Editing a nanobody against cytochrome b5 domain-containing protein 1

The starting design is a 124-residue nanobody that rests all three of its CDR loops, and part of its framework, against cytochrome b5 domain-containing protein 1 from jawed vertebrates, or possibly one domain of it. Every structure and outcome here is a computed prediction, plausible but untested by experiment.

Target sequence: MSRSRFFTPSEVSSHNTADDLWVSLLGRVLDLSPLAQRHKGDALLLPLLESAGKDISSWFDPDTKDVRSQKN

Starting design: QVQLVESGGGLVQAGDSLTLSCAASGRTFGIIVVGWFRQHPGKEREFVASIKPRDNTKYYADSVKGRFTISRDDVKNMVYLQMNSLKPEDTAVYYCAALALEEEGDEYYIEVYWGQGTQVTVSS

Residues are numbered sequentially along each chain, not by an antibody scheme. The binder's Val33, Phe37, Phe47, Tyr59 and Leu99 cover a largely hydrophobic, mostly helical stretch of the target from Asp42 to Glu50. Binder Ile32, Lys52, Pro53 and Arg54 gather around target Trp59. In CDR3, Leu101, Tyr108 and Ile110 lie against several target leucines, and Val112 meets target His39. Each variant is made from the template, meaning the best design so far.

V33L changes a CDR1 valine that rests against target Pro47. In the computational model, does this edit tighten or loosen the complex?

Prediction: It loosens the complex. The variant has no reliable pose, so its contacts cannot be read. Leucine may be too long for the space valine fills.

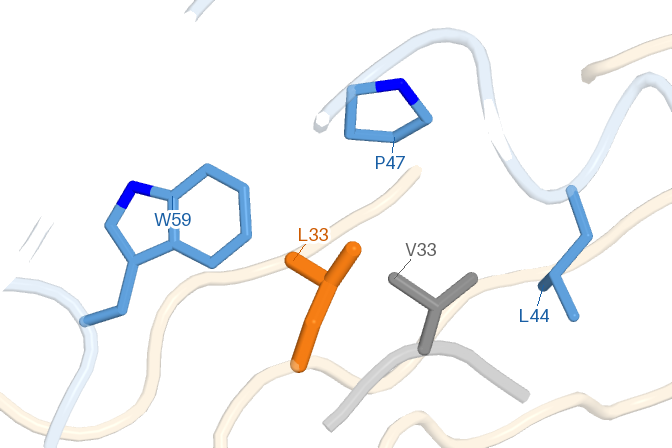
V33L near target Leu44, Pro47 and Trp59, with the old side chain in gray, the new one in orange and target residues in blue. Throughout, dashed lines are the polar contacts of just the one model drawn; the description keeps to bonds found in a majority of the models.

E103D shortens a CDR3 glutamate that only grazes target Arg28. What is the expected affinity change?

Prediction: None to speak of. Asp103 keeps the negative charge and has no lasting contact with the target, so there is probably little at stake here. The template keeps Glu103.

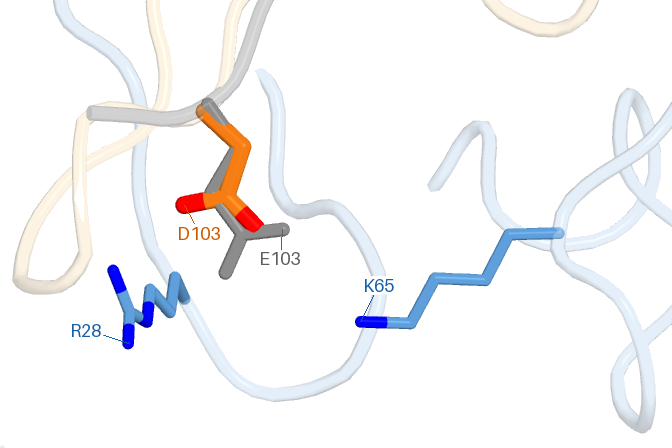
E103D with target Arg28 and Lys65.

A98L enlarges a CDR3 alanine that makes no consistent contact with the target. Is this variant predicted to bind better than the template, worse, or the same?

Prediction: Worse. The binder cannot be placed on the target with confidence. Leucine might disturb the base of CDR3, but there are no contacts to confirm this.

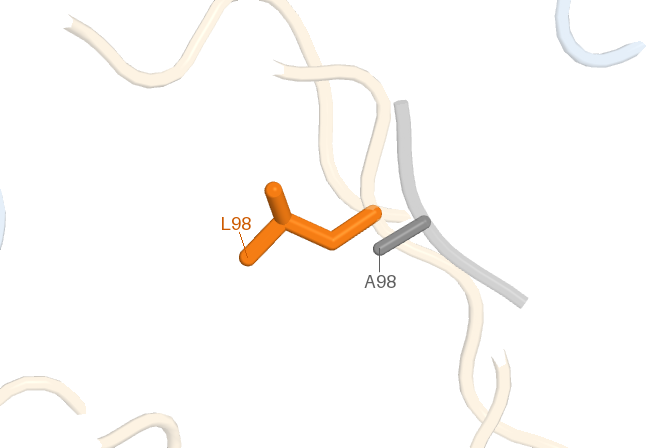
A98L in the binder, with no target residue near enough to draw.

F29G removes a CDR1 side chain that just brushes target Val67. If this edit is made, does modelled binding suffer?

Prediction: No, it improves, and this variant becomes the template. Gly29 forms a backbone-to-backbone hydrogen bond with target Val67. Nearby, binder Arg27 gains a salt bridge with target Asp66 and hydrogen bonds to the backbone of target Thr64 and Lys65, although CDR2 loses some packing on target Trp59 and Pro47. Small, flexible glycine probably lets the two backbones draw together.

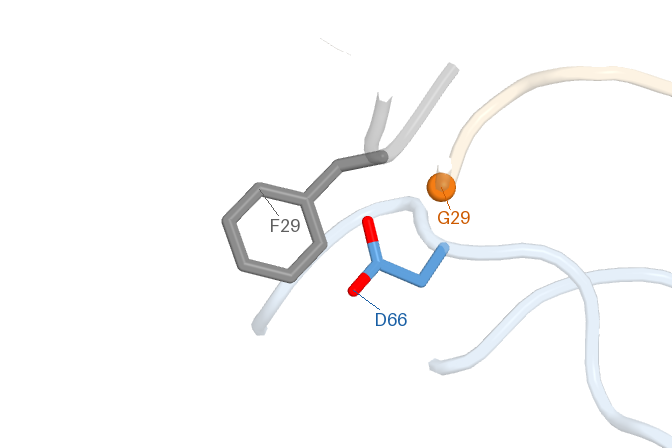
F29G with target Asp66.

V112Q puts a polar side chain in place of a CDR3 valine that now touches target His39 and Leu44. Does the modelled complex tighten or loosen?

Prediction: It loosens. Gln112 hydrogen-bonds to target His39 but leaves Leu44, and the salt bridge from binder Glu111 to target Arg38 disappears. The new bond apparently does not repay the lost hydrophobic packing.

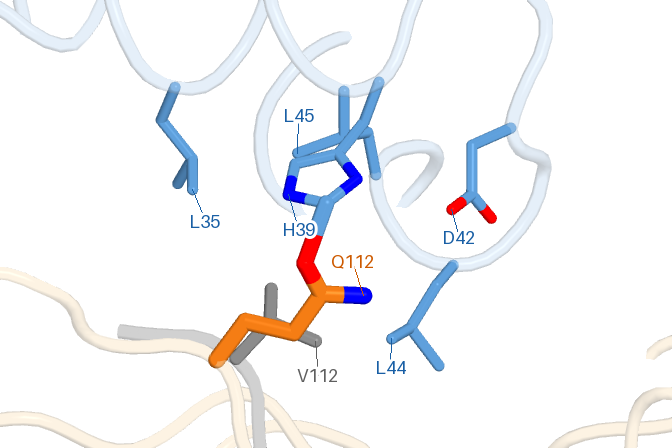
V112Q with target His39, Asp42 and Leu44.

G30L adds a side chain to a CDR1 glycine that lightly touches target Lys65, Asp66 and Val67. How is affinity expected to change?

Prediction: It decreases. Leu30 leans on target Lys65, but binder Arg27 loses its hydrogen bond to that residue's backbone. The added bulk may hinder the close approach of the two loops.

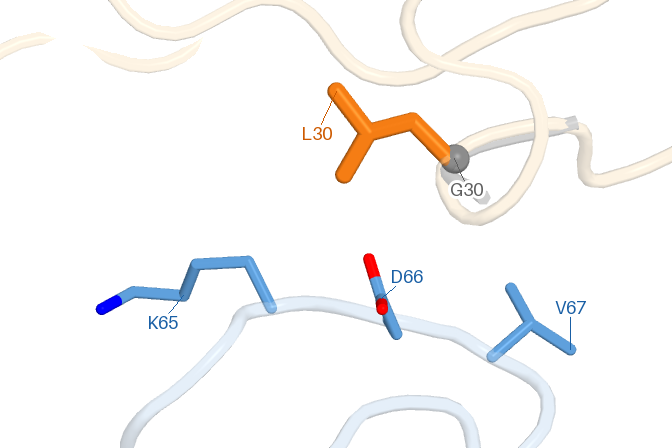
G30L with target Lys65, Asp66 and Val67.

V112Y replaces the binder valine beside target His39 and Leu44 with a ring bearing a hydroxyl. Is predicted binding better, worse, or the same?

Prediction: Better, and the template now carries F29G and V112Y. Tyr112 keeps both contacts and also reaches target Asp42, packing against it and forming a hydrogen bond. Binder Leu99 shifts from target Leu48 to Leu45, and the Glu111 salt bridge to target Arg38 is lost here too, so it seems dispensable. Tyrosine likely suits this site because it adds a polar bond while preserving the packing.

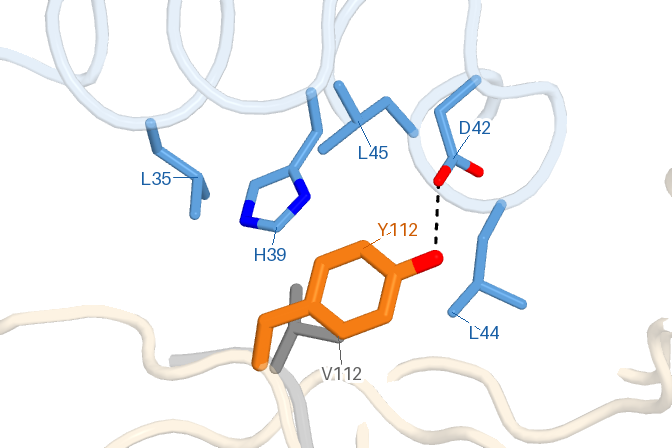
V112Y with target His39, Asp42, Leu44 and Leu45.

Y108L changes a CDR3 tyrosine that lies across target Ser2, Leu25, Leu26, Arg28, Leu30 and Lys65, with backbone hydrogen bonds to Ser2. Would binding suffer in the model?

Prediction: No, it holds steady, and Tyr108 stays. Leu108 touches only target Leu25 and Arg28. A new salt bridge from binder Glu103 to target Lys65 may compensate, or the tyrosine's broad contact may be worth less than it looks.

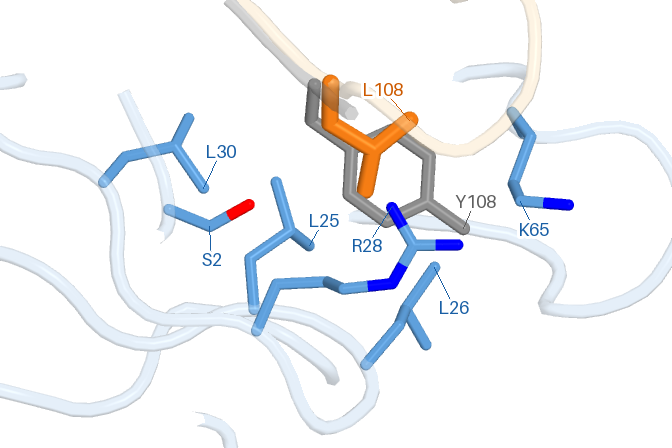
Y108L with target Ser2, Leu25, Leu26, Arg28, Leu30 and Lys65.

R54P changes a CDR2 arginine that touches target Trp59 and Gln70 and hydrogen-bonds to the backbone of target Ser58 and Gln70. Does it tighten or loosen the computed complex?

Prediction: Neither, so the template is unchanged. Pro54 loses the bond to target Ser58 but sits against Trp59 and Val67, and its backbone bonds to Gln70. Gains elsewhere, including binder Lys52 on target Trp59, may balance the loss.

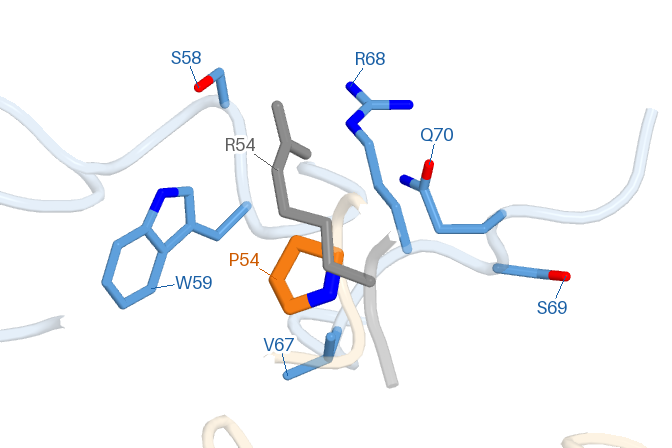
R54P with target Ser58, Trp59, Val67 and Gln70.

E107R reverses the charge of a CDR3 glutamate that skims target Met1 and Ser2. What change in affinity is expected?

Prediction: Essentially none, and the edit is not kept. Arg107 only grazes target Arg28. Charge seems to matter little at this edge of the interface.

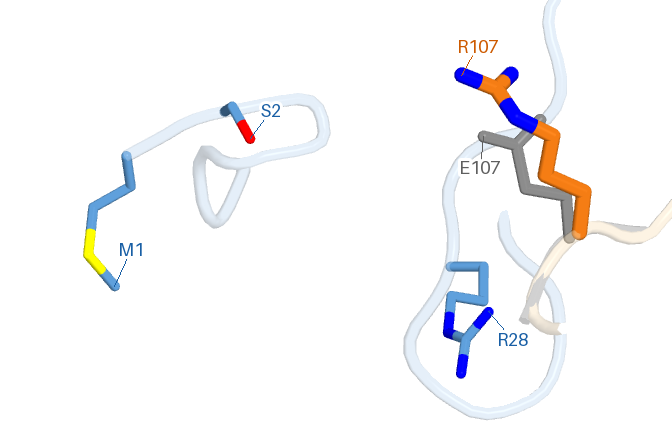
E107R with target Met1, Ser2 and Arg28.

Y112F removes the hydroxyl from the binder tyrosine that touches target His39, Asp42 and Leu44 and hydrogen-bonds to Asp42. Is this variant modelled as better than the template, worse, or the same?

Prediction: Worse. Phe112 stays against target His39 and Leu44 but loses Asp42 altogether. This suggests that the hydroxyl supplies part of tyrosine's advantage.

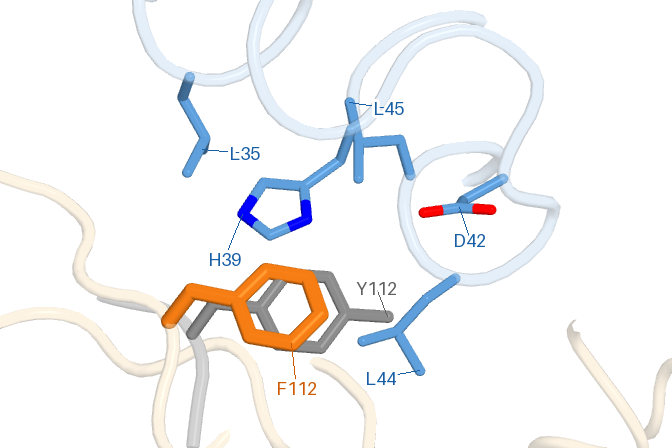
Y112F with target Leu35, His39, Asp42 and Leu44.

R54Y puts an aromatic ring in place of the binder arginine that meets target Ser58, Trp59 and Gln70. With this edit, does predicted binding suffer?

Prediction: No, it improves, and R54Y joins F29G and V112Y in the template. Tyr54 packs against target Ser58, Trp59 and Arg68 and keeps the backbone bond with Gln70. Binder Pro53 adds its own backbone bond with target Gln70, while binder Ile32 reaches target Leu48 and binder Lys52 reaches target Trp59. A flat ring probably fits this surface better than arginine or proline does.

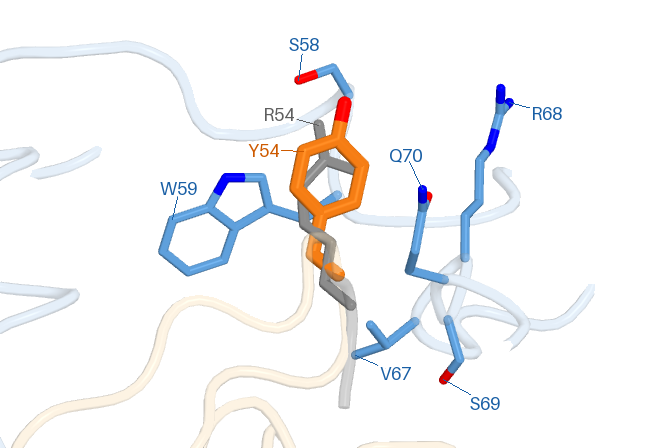
R54Y with target Ser58, Trp59, Arg68 and Gln70.

Y112F is now made on this template, where binder Tyr112 touches target His39, Asp42, Leu44 and Leu45 and still hydrogen-bonds to Asp42. In the model, does the complex tighten or loosen?

Prediction: It loosens. Phe112 retains all of the packing, and only the hydrogen bond goes. This is cleaner evidence that the bond to target Asp42 matters.

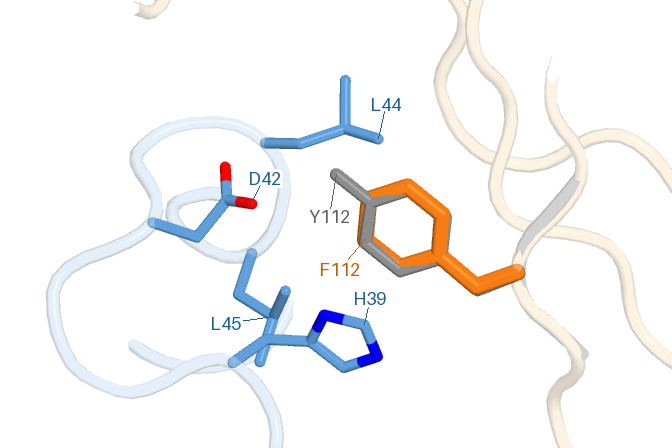
Y112F with target His39, Asp42, Leu44 and Leu45.

L99Y enlarges a CDR3 leucine that sits on target Leu44 and Leu45. What is the expected effect on affinity?

Prediction: A decrease. Tyr99 adds contacts with target Leu35 and His39 and hydrogen-bonds to Asp42, but binder Tyr112 loses its hold on that aspartate. The two tyrosines appear to compete for one site.

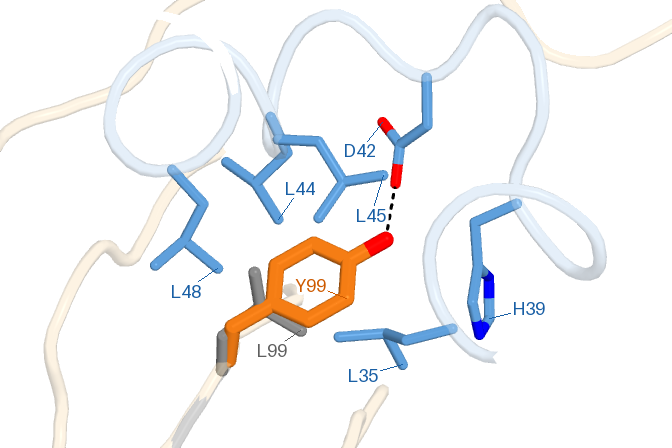
L99Y with target Leu35, His39, Asp42, Leu44 and Leu45.

R27Y replaces the CDR1 arginine that forms a salt bridge with target Asp66 and bonds to the backbone of target Thr64 and Lys65. Is computed binding better, worse, or the same?

Prediction: Worse. Tyr27 finds no stable contact, and binder Pro53 and Arg72 lose their bonds to the backbone of target Gln70. A neutral ring presumably cannot replace arginine's charge and multiple hydrogen-bond donors.

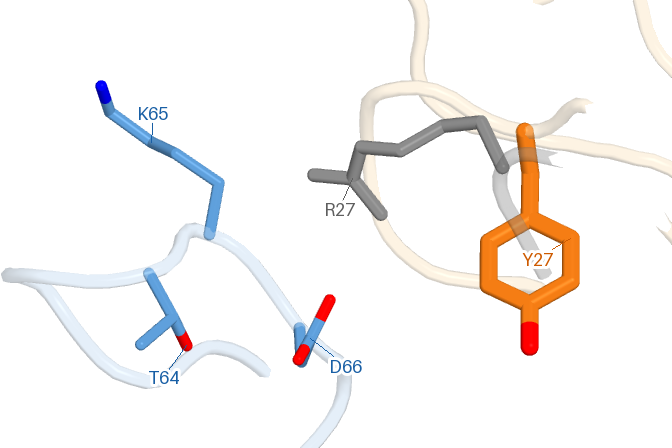
R27Y with target Thr64, Lys65 and Asp66.

Y54F takes the hydroxyl off the binder tyrosine that lies against target Ser58, Trp59 and Arg68 and shares a backbone bond with Gln70. Would modelled binding suffer?

Prediction: No, it stays about level, and the template keeps Tyr54. Phe54 makes the same packing contacts, though without the backbone bond. The ring seems to be what counts here, unlike at binder position 112.

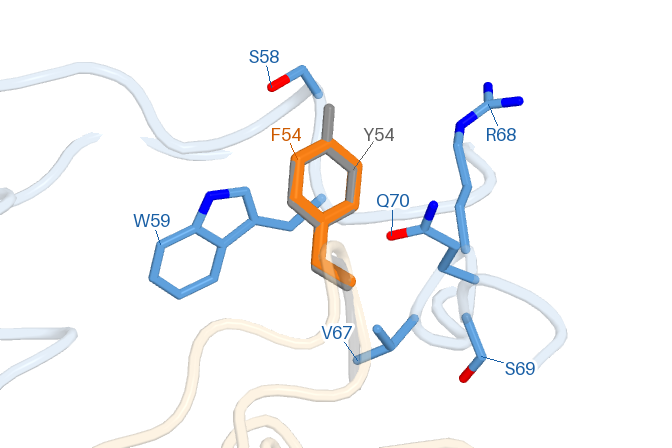
Y54F with target Ser58, Trp59, Arg68 and Gln70.

G29L adds a side chain to the CDR1 glycine whose backbone bonds with target Val67. Does this tighten or loosen the predicted complex?

Prediction: It loosens it. Leu29 only brushes target Lys65, Asp66 and Val67, the backbone bond is gone, and binder Arg27 loses its salt bridge. Like the original phenylalanine, leucine probably keeps the loop from settling against the target.

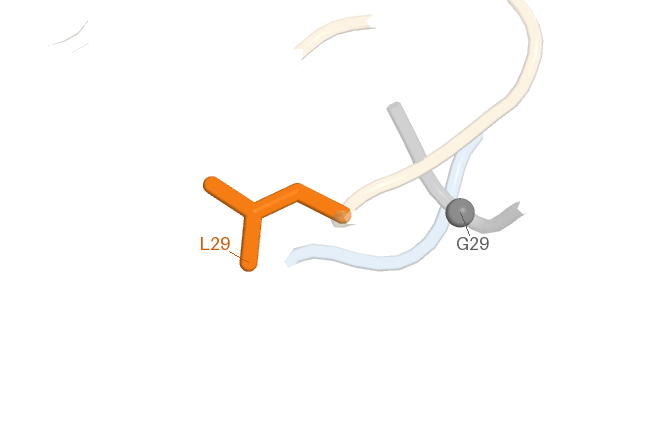
G29L with the old binder laid onto the new pose and no target residue near enough to draw.

G35I puts a branched side chain on a CDR1 glycine that has only a glancing contact with target Leu44. What affinity change is expected?

Prediction: A large decrease. Ile35 still hardly touches target Leu44, while binder Ile32, Val33 and Phe37 lose their contacts with target Leu48, Leu44 and Asp42, respectively. The bulk likely disrupts how its neighbours sit on the helix.

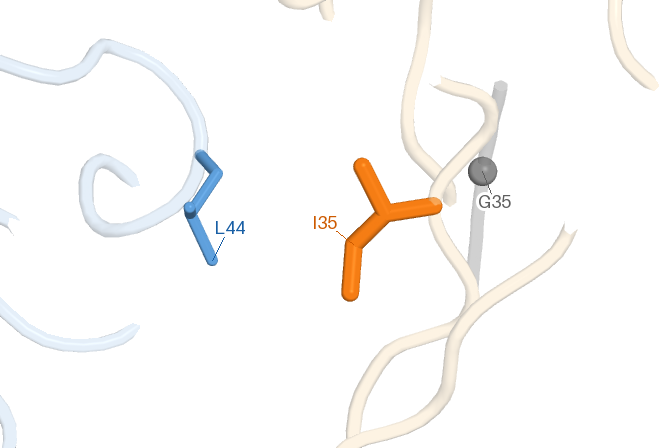
G35I with target Leu44.

The best design overall carries F29G, R54Y and V112Y. It is predicted to bind far better than the starting design, and its interface is modelled with confidence.

Final design: QVQLVESGGGLVQAGDSLTLSCAASGRTGGIIVVGWFRQHPGKEREFVASIKPYDNTKYYADSVKGRFTISRDDVKNMVYLQMNSLKPEDTAVYYCAALALEEEGDEYYIEYYWGQGTQVTVSS

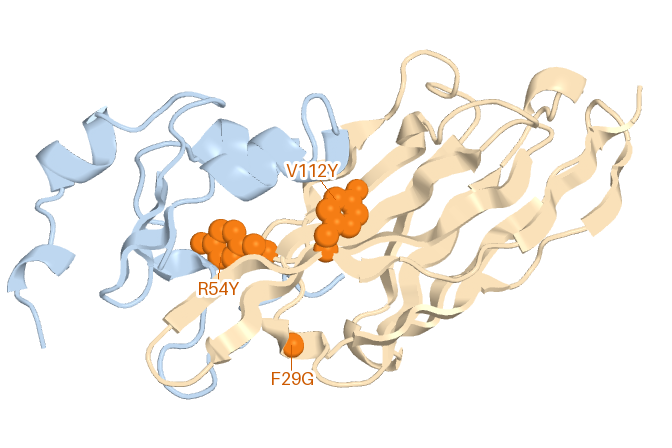
The final complex, with the target in pale blue, the binder in pale orange and the side chains that differ from the start as orange spheres.

The predictions favor a binder that covers the target's leucine-rich surface with hydrophobic side chains, here Ile32, Val33, Phe37, Leu99, Leu101 and Ile110. Around that core, they favor tyrosine at binder position 112 to hydrogen-bond with target Asp42, and either tyrosine or phenylalanine at 54 to lie against target Trp59 and Arg68. In CDR1 they favor glycine at 29, for a backbone bond with target Val67, together with arginine at 27 to pair with target Asp66.

The edits tried at binder positions 103, 107 and 108 make little predicted difference. The predictions argue against added bulk at binder positions 29, 30, 33, 98 and especially 35, against a competing tyrosine at 99, and against giving up the charged side chain at 27 or the hydroxyl at 112.